Substitutions in a minibinder against a Brevundimonas phosphoribosyltransferase

The target is a phosphoribosyltransferase from Brevundimonas sp.

Target sequence: MTLRLLQIDETNVGAHWHLGPQDRCFYIWEYTSGRDYSFSQTNNLINNLKKKPTASQAQLNYKAGAITRCGLALRQTLNVEWLRTATLVPVPPSKSPDHPDYDDRMLRVAQAMPHHDIRNLVRQVGDFVPSHERAGQGLNRISLEELLEAYSIDESLAAPPPVRIAILDDVLTNGTHYLAMKMKLAERFPQAEIIGLFIARRVFPTPEAVEFPPL

Starting binder sequence: MKRKVTPRERYKLFKRAKEERLREYRRLFREAYGEGSADDEEILRQAKAIVYANVYIKMKGLTDEEADELLRQ

In silico complex, binder last:
């Protein structure tokens, strides 16, 4: 019932390999990896959110509903004064605007909030296989180095310099995209405070108990 | 503080510490459960989470001065 923005901390950070203690990342829900859309309301929401733009009209209606639901959830959980002072920076889609699978879902989520400072401040050169499809194709996760080579700052959008940046993405997995975004943005705007803002964090199903040696 | 350690530099330290600890932990796991036991995908994922939490706690309070010193090592 009461929706709250939750923070990654020492109790849950182990699932997010690329995050470190200096990263301030926040999320609303938990998406369970290795389960389908019927596993939970969050899995259903994320599945609809990630529907390809070329999907059937019925599927696109579910996608539009998911976008609205995510925007409302962020609106409900974010402090109004915080939001008024923030620049929202969506992680670039994996495909360029010319590609038929171009998916601006996170820009659309941001636009569903009452907020004026939304900038596609980081541009991506080239296309990648979306992260949620790579495992199904037997591909390794995209590397930090690949993203850093592909990402650049859109200087036409750099003014006024942001003082607080929220990197916006749908699901925090290992944190590779967030980290690449943060590195590029921190380099260009060294005085800006940077956070990560996610609809969900990825979790794994509870495994059978295995006794691990102490460290 | 004279020098601010960048996010890339802090990532480098954190990555180094995690990789070193993971190698050590996998060795310990193999000693406890036999050769090949740490190659299971699920076991590796859980081992990474444990190692990460351990290194995260150790490095959580690291100042820029302390981080800069470690970068020089």
């Amino acid at each position: 019932m009461t929706l709250r923005l939750l923070q990654i901390d020492e109790t849950n950070v182990g699932a997010h390999w690329h995050l470190g203690p200096q990263d301030r990342c926040f999320y609303i829900w938990e998406y369970t990896s290795g389960r389908d859309y019927s596993f939970s309301q969050t899995n259903n929401l994320i599945n609809n959110l990630k529907k390809k733009p070329t999907a059937s009209q019925a599927q696109l209606n579910y996608k539009a509903g998911a976008i609205t639901r995510c925007g409302l959830a962020l609106r409900q959980t974010l402090n109004v004064e915080w939001l008024r002072t923030a620049t929202l920076v969506p992680v670039p889609p994996s495909k360029s605007p010319d590609h038929p699978d171009y998916d601006d879902r996170m820009l659309r989520v941001a636009q569903a909030m009452p907020h004026h400072d939304i900038r596609n401040l980081v541009r991506q050169v080239g296309d990648f296989v979306p992260s949620h499809e790579r495992a199904g194709q037997g591909l390794n996760r995209i590397s930090l180095e690949e993203l850093l080579e592909a990402y650049s700052i859109d200087e036409s959008l750099a003014a006024p310099p942001p003082v607080r940046i929220a990197i916006l993405d749908d699901v925090l997995t290992n944190g590779t995209h967030y980290l690449a975004m943060k590195m590029k943005l921190a380099e260009r705007f060294p005085q800006a405070e940077i956070i990560g803002l996610f609809i969900a964090r990825r979790v794994f199903p509870t495994p059978e108990a295995v006794e691990f040696p102490p460290l | 503080m004279k020098r601010k350690v960048t996010p890339r530099e802090r990532y480098k330290l954190f990555k180094r510490a995690k990789e070193e600890r993971l190698r050590e932990y996998r060795r310990l796991f193999r000693e406890a459960y036999g050769e090949g036991s740490a190659d299971d995908e699920e076991i590796l994922r859980q081992a990474k989470a444990i190692v990460y939490a351990n290194v995260y706690i150790k490095m959580k309070g690291l100042t820029d001065e302390e981080a800069d010193e470690l970068l020089r090592q």

Every structure and effect described here is computed by prediction, and none is measured.

The first trial is Y56T, and with it the binder may well bind less avidly, according to the prediction. Y56, on the binder's second helix, lies against target D9, E10, V13, G20 and P21. With threonine there, the complex cannot be modelled with confidence. A short, branched side chain probably cannot span the surface that the ring covers. The starting design remains the current lead.

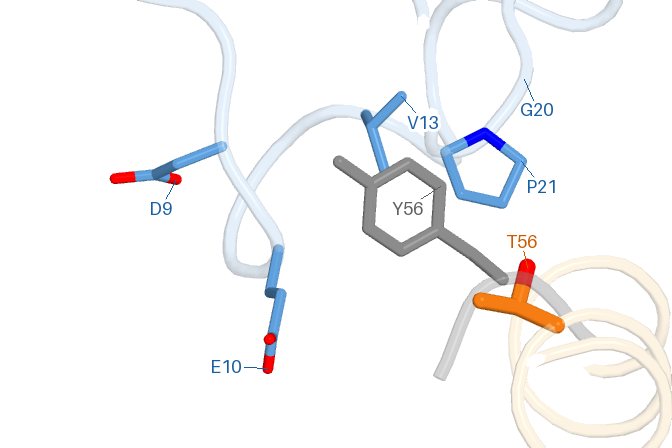
Y56T, with the old side chain in gray, the new one in orange, and target D9, E10, V13, G20 and P21 in blue. These views use one predicted model apiece and draw its polar contacts as dashes; the text goes by what most predictions agree on, which may be fewer bonds.

Next comes Y52N, which is predicted to be a far stronger binder than the current lead. Y52, also on the second helix, contacts target V13, G14, H16, W17 and L19, and hydrogen bonds to the backbone of H16 and L19. Asparagine touches less of the target, but bonds to the backbone of V13 and H16 and still meets W17. Binder V51 also reaches target W17, while binder Q46 loses target P207. A compact amide may fit this stretch of backbone better than a bulky ring. Y52N is carried forward.

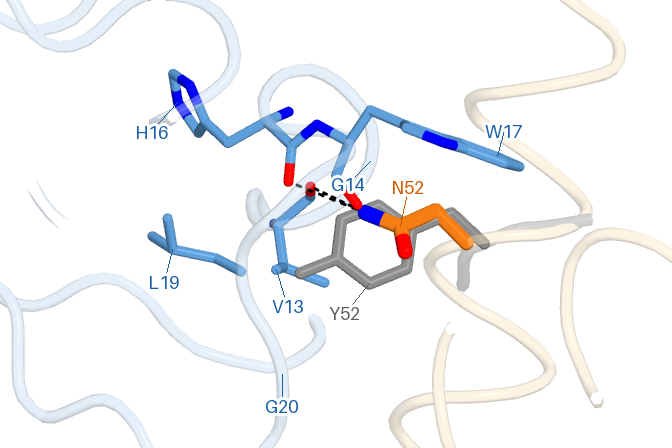
Y52N beside target V13, G14, H16, W17 and L19.

The A47I/V51F form is predicted to grip the target less tightly. On the second helix, isoleucine turns A47's slight touch on target F212 into a firm contact, but phenylalanine loses V51's contact with target W17. On the first helix, binder P7 loses target K182 and A186, and binder Y11 no longer rests against target H18. The added bulk may shift the whole binder, though neither substitution can be blamed individually. Both are dropped.

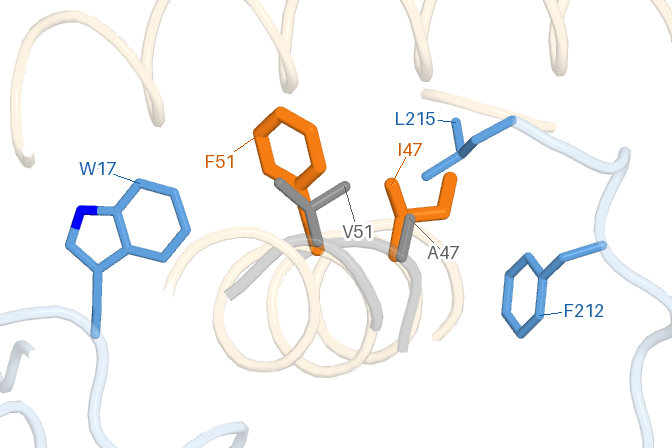
A47I/V51F with target W17, F212 and L215.

With Y56F, the binder is expected to bind much as before. Phenylalanine covers the same target residues as tyrosine: D9, E10, V13, G20 and P21. Taken with Y56T, this suggests that the ring matters here and the hydroxyl is dispensable. The current lead keeps Y56.

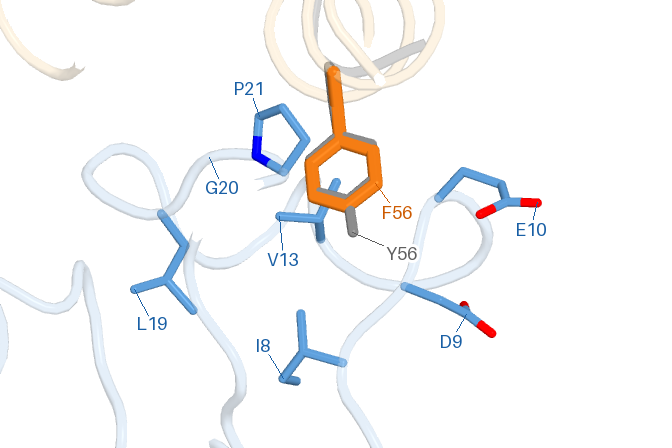
Y56F among target D9, E10, V13, G20 and P21.

Versus the current lead, the E42A variant is predicted to be an equally good binder. Binder E42 rests against target P207, whereas alanine makes no lasting contact, and neighbouring I43 loses target V210. These contacts apparently contribute little. E42 stays.

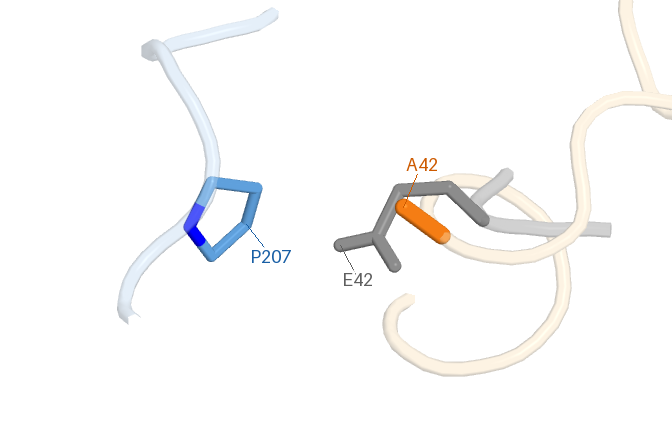
E42A near target P207.

The L28E form is modelled as gripping just as tightly. L28, on the first helix, only grazes target P213 and P214. Glutamate settles against P213, while binder V51 loses target W17. The position is probably exposed enough to leave a charge in water. The substitution is not kept.

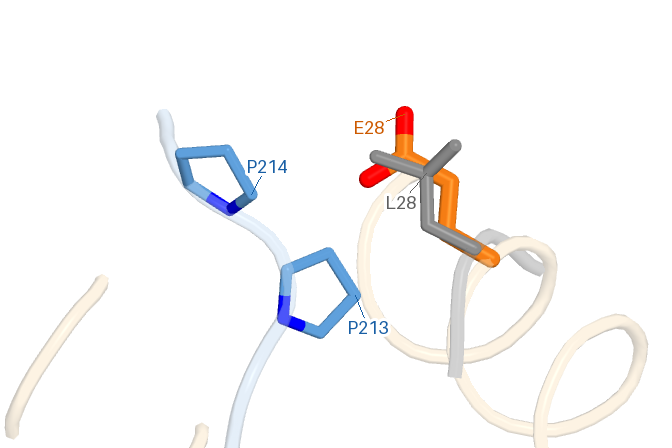
L28E next to target P213 and P214.

With Y56F/L62I, predicted binding is again about the same. The ring at binder position 56 keeps its partners, and position 62, in the loop after the second helix, only brushes target Q22 as either leucine or isoleucine. Since Y56F alone is neutral, L62I seems to add nothing. The current lead is unchanged.

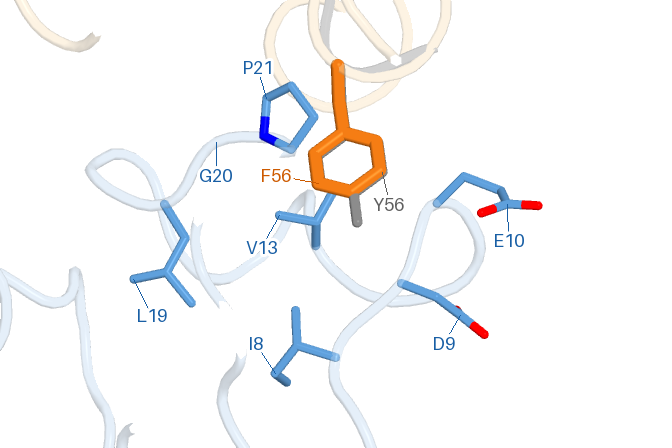
Y56F with target D9, E10, V13, G20 and P21.

Against the current lead, R45L/M59S is predicted to be the weaker binder. Both positions are on the second helix. Leucine retains R45's contact with target F204, and serine, like M59, hardly reaches target P21. Among small shifts elsewhere, binder K60 loses P21 and binder Y33 loses target P213, though other contacts form. The contacts do not clearly explain the decline or assign it to either substitution. Neither is kept.

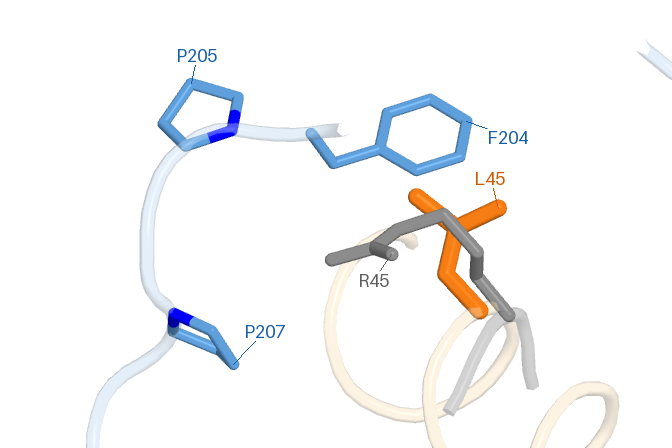
R45L beside target F204, P205 and P207.

The K4M form should hold the target just as tightly, by prediction. K4, in the binder's opening loop, hydrogen bonds to the backbone of target P190. Methionine cannot donate that bond and finds no stable partner. An exposed bond from a flexible lysine competes with water, which may be why its loss costs so little. K4 stays.

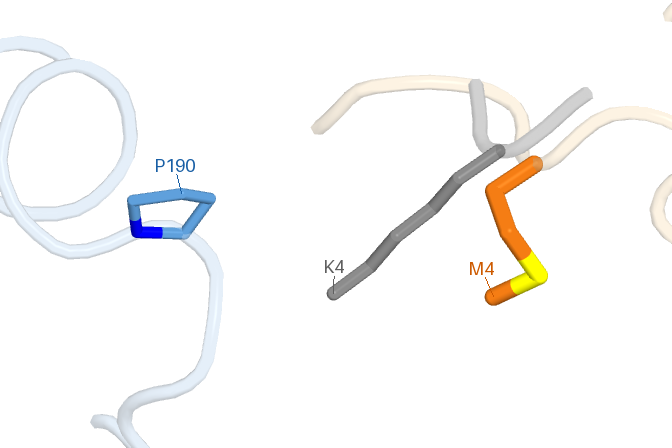
K4M near target P190.

With I50S, the binder is expected to bind as it did before. I50, on the second helix, nestles against target F212 and L215, and serine gives up both. Binder Y25 also loses target P213, but binder A47 picks up F212 and binder L28 picks up L215. The target's C-terminal tail may be flexible enough to resettle against other side chains. The current lead retains I50.

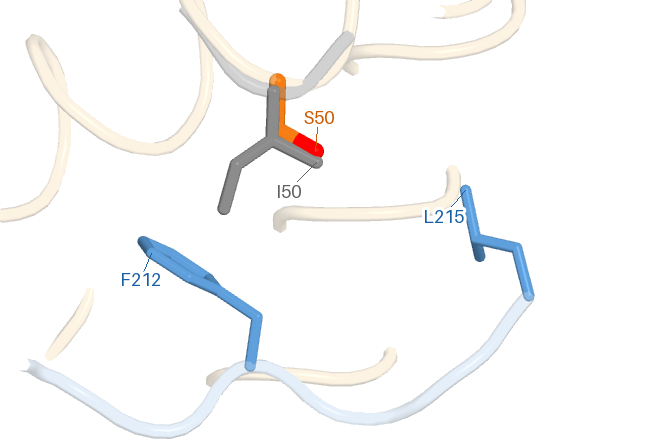
I50S with target F212 and L215.

Compared with the current lead, R21I/L28V is computed to be an equally good binder. On the first helix, position 21 only skims target L215 with either side chain, while V28 meets target P213 and L215 more fully than leucine does. Binder Q46 gains a hydrogen bond to the backbone of target V210, and binder Y25 loses its bond to the backbone of P213. The tail again seems to trade one set of contacts for another. The pair is not adopted.

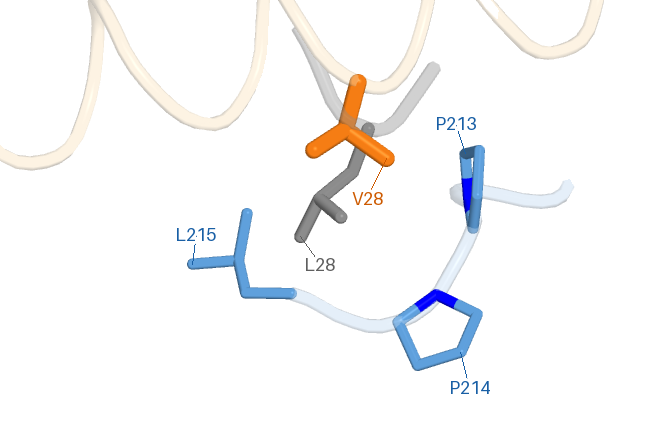
L28V alongside target P213, P214 and L215.

The F29W form has about the same predicted grip. F29, on the first helix, lies against target F212 and P213, and tryptophan keeps both and extends to V210. There appears to be room for the larger ring but little reward for it. F29 stays.

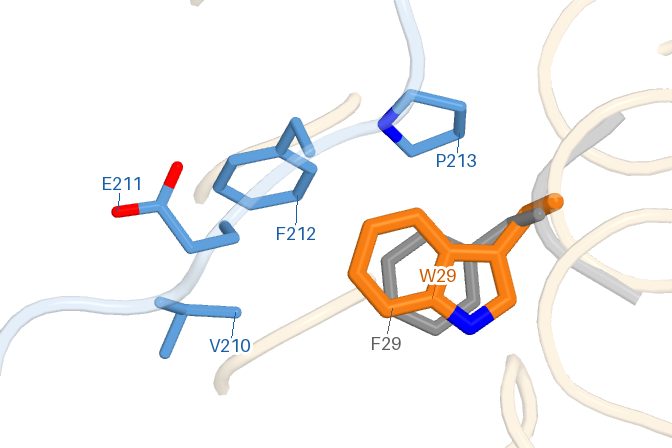
F29W against target V210, F212 and P213.

With R10W/Y33N, the binder is predicted to bind more avidly. The substitutions lie toward opposite ends of the first helix. Tryptophan takes over R10's contact with target Q22. Binder Y33 hydrogen bonds to the backbone of target E211 and leans on P213, whereas asparagine only grazes E211. Meanwhile binder F14 gains target Q22, binder K18 bonds to the backbone of target L19, and binder Q46 regains target P207. The broad indole may help seat the helix against the loop around Q22, or the smaller asparagine may ease the fit of the tail, but neither is tested alone. Both are carried forward, joining Y52N.

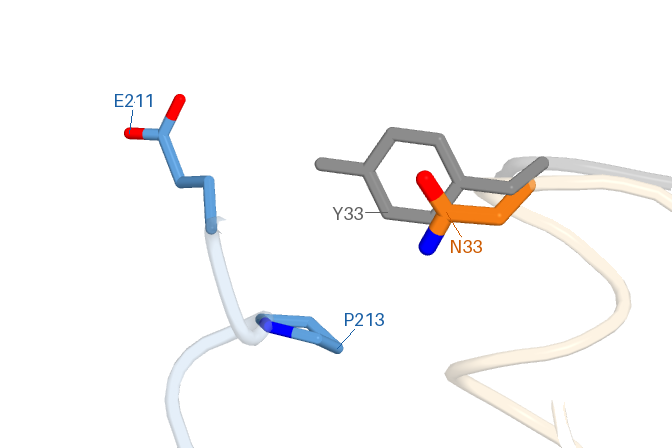
Y33N near target E211 and P213.

Versus this new current lead, R8F/E42L is expected to be an equally good binder. On the first helix, phenylalanine meets target M183 as R8 does, and on the second, leucine loses E42's faint touch on target P207. Binder Y11 loses its hydrogen bond and side-chain contact with target H18. Either that loss is cheap or something offsets it, perhaps the nonpolar ring beside methionine. Neither substitution is kept.

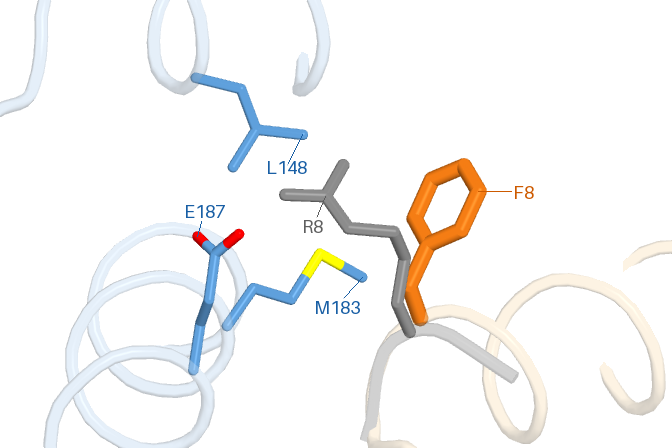
R8F with target L148, M183 and E187.

The Q46R/A53R form is predicted to grip just as tightly. On the second helix, R46 preserves the glutamine's contacts with target P207 and F212 and adds a hydrogen bond to the backbone of target E208. A53 lightly touches target E10, V13 and G14, while R53 bonds to the backbone of E10. Ordering and desolvating the long arginines may cost about as much as their bonds return. The current lead stands.

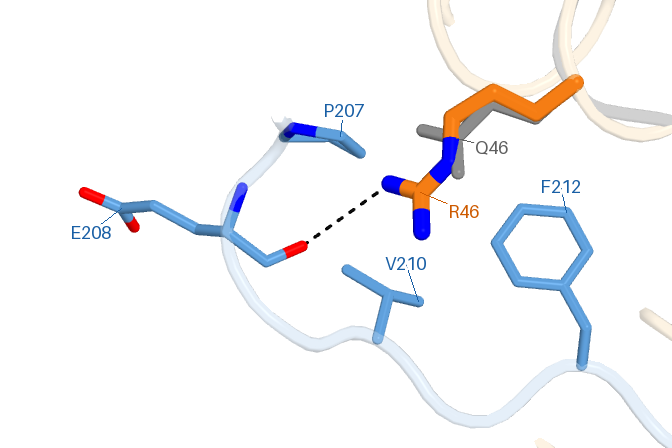
Q46R among target P207, E208, V210 and F212.

The best design is therefore R10W/Y33N/Y52N, with a confidently modelled interface and far stronger predicted binding than the start.

Final binder sequence: MKRKVTPREWYKLFKRAKEERLREYRRLFREANGEGSADDEEILRQAKAIVNANVYIKMKGLTDEEADELLRQ

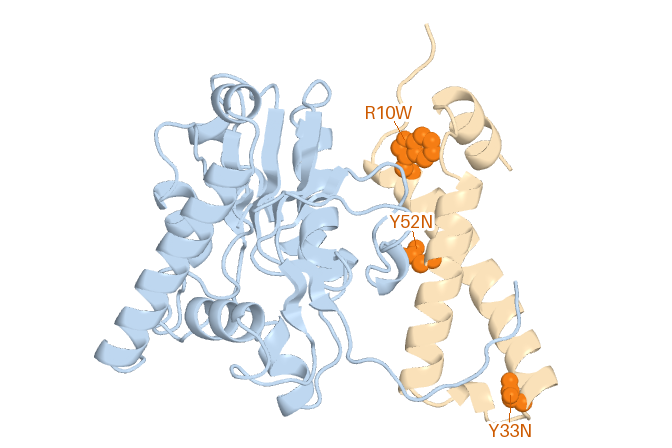
The final complex, with the target in pale blue, the binder in pale orange, and the side chains that differ from the start as orange spheres.

The predictions favor a binder that fits closely to the target's N-terminal stretch from D9 to Q22. At binder position 52 they prefer asparagine, a small side chain that bonds to the backbone of target V13 and H16, over tyrosine. At position 56 they favor an aromatic ring, tyrosine or phenylalanine, across target D9, E10, V13, G20 and P21. W10 and N33 are favored as a pair.

Other modelled contacts are never substituted directly, so their needs are less certain. Binder F14 covers target G20 to Q22, binder K18 bonds to the backbone of target W17 and L19, and binder K60 forms a salt bridge with target E10. Binder P7 and Y11 sit against the target helix bearing L179, M183 and A186.

The target's tail, from P207 to L215, meets largely nonpolar binder residues such as Y25, F29, I43 and I50. It tolerates varied side chains at binder positions 28, 29, 42 and 50, and extra contacts there bring no clear predicted gain. The predictions argue against shrinking position 56 to threonine, adding bulk at 47 and 51 together, and combining R45L with M59S.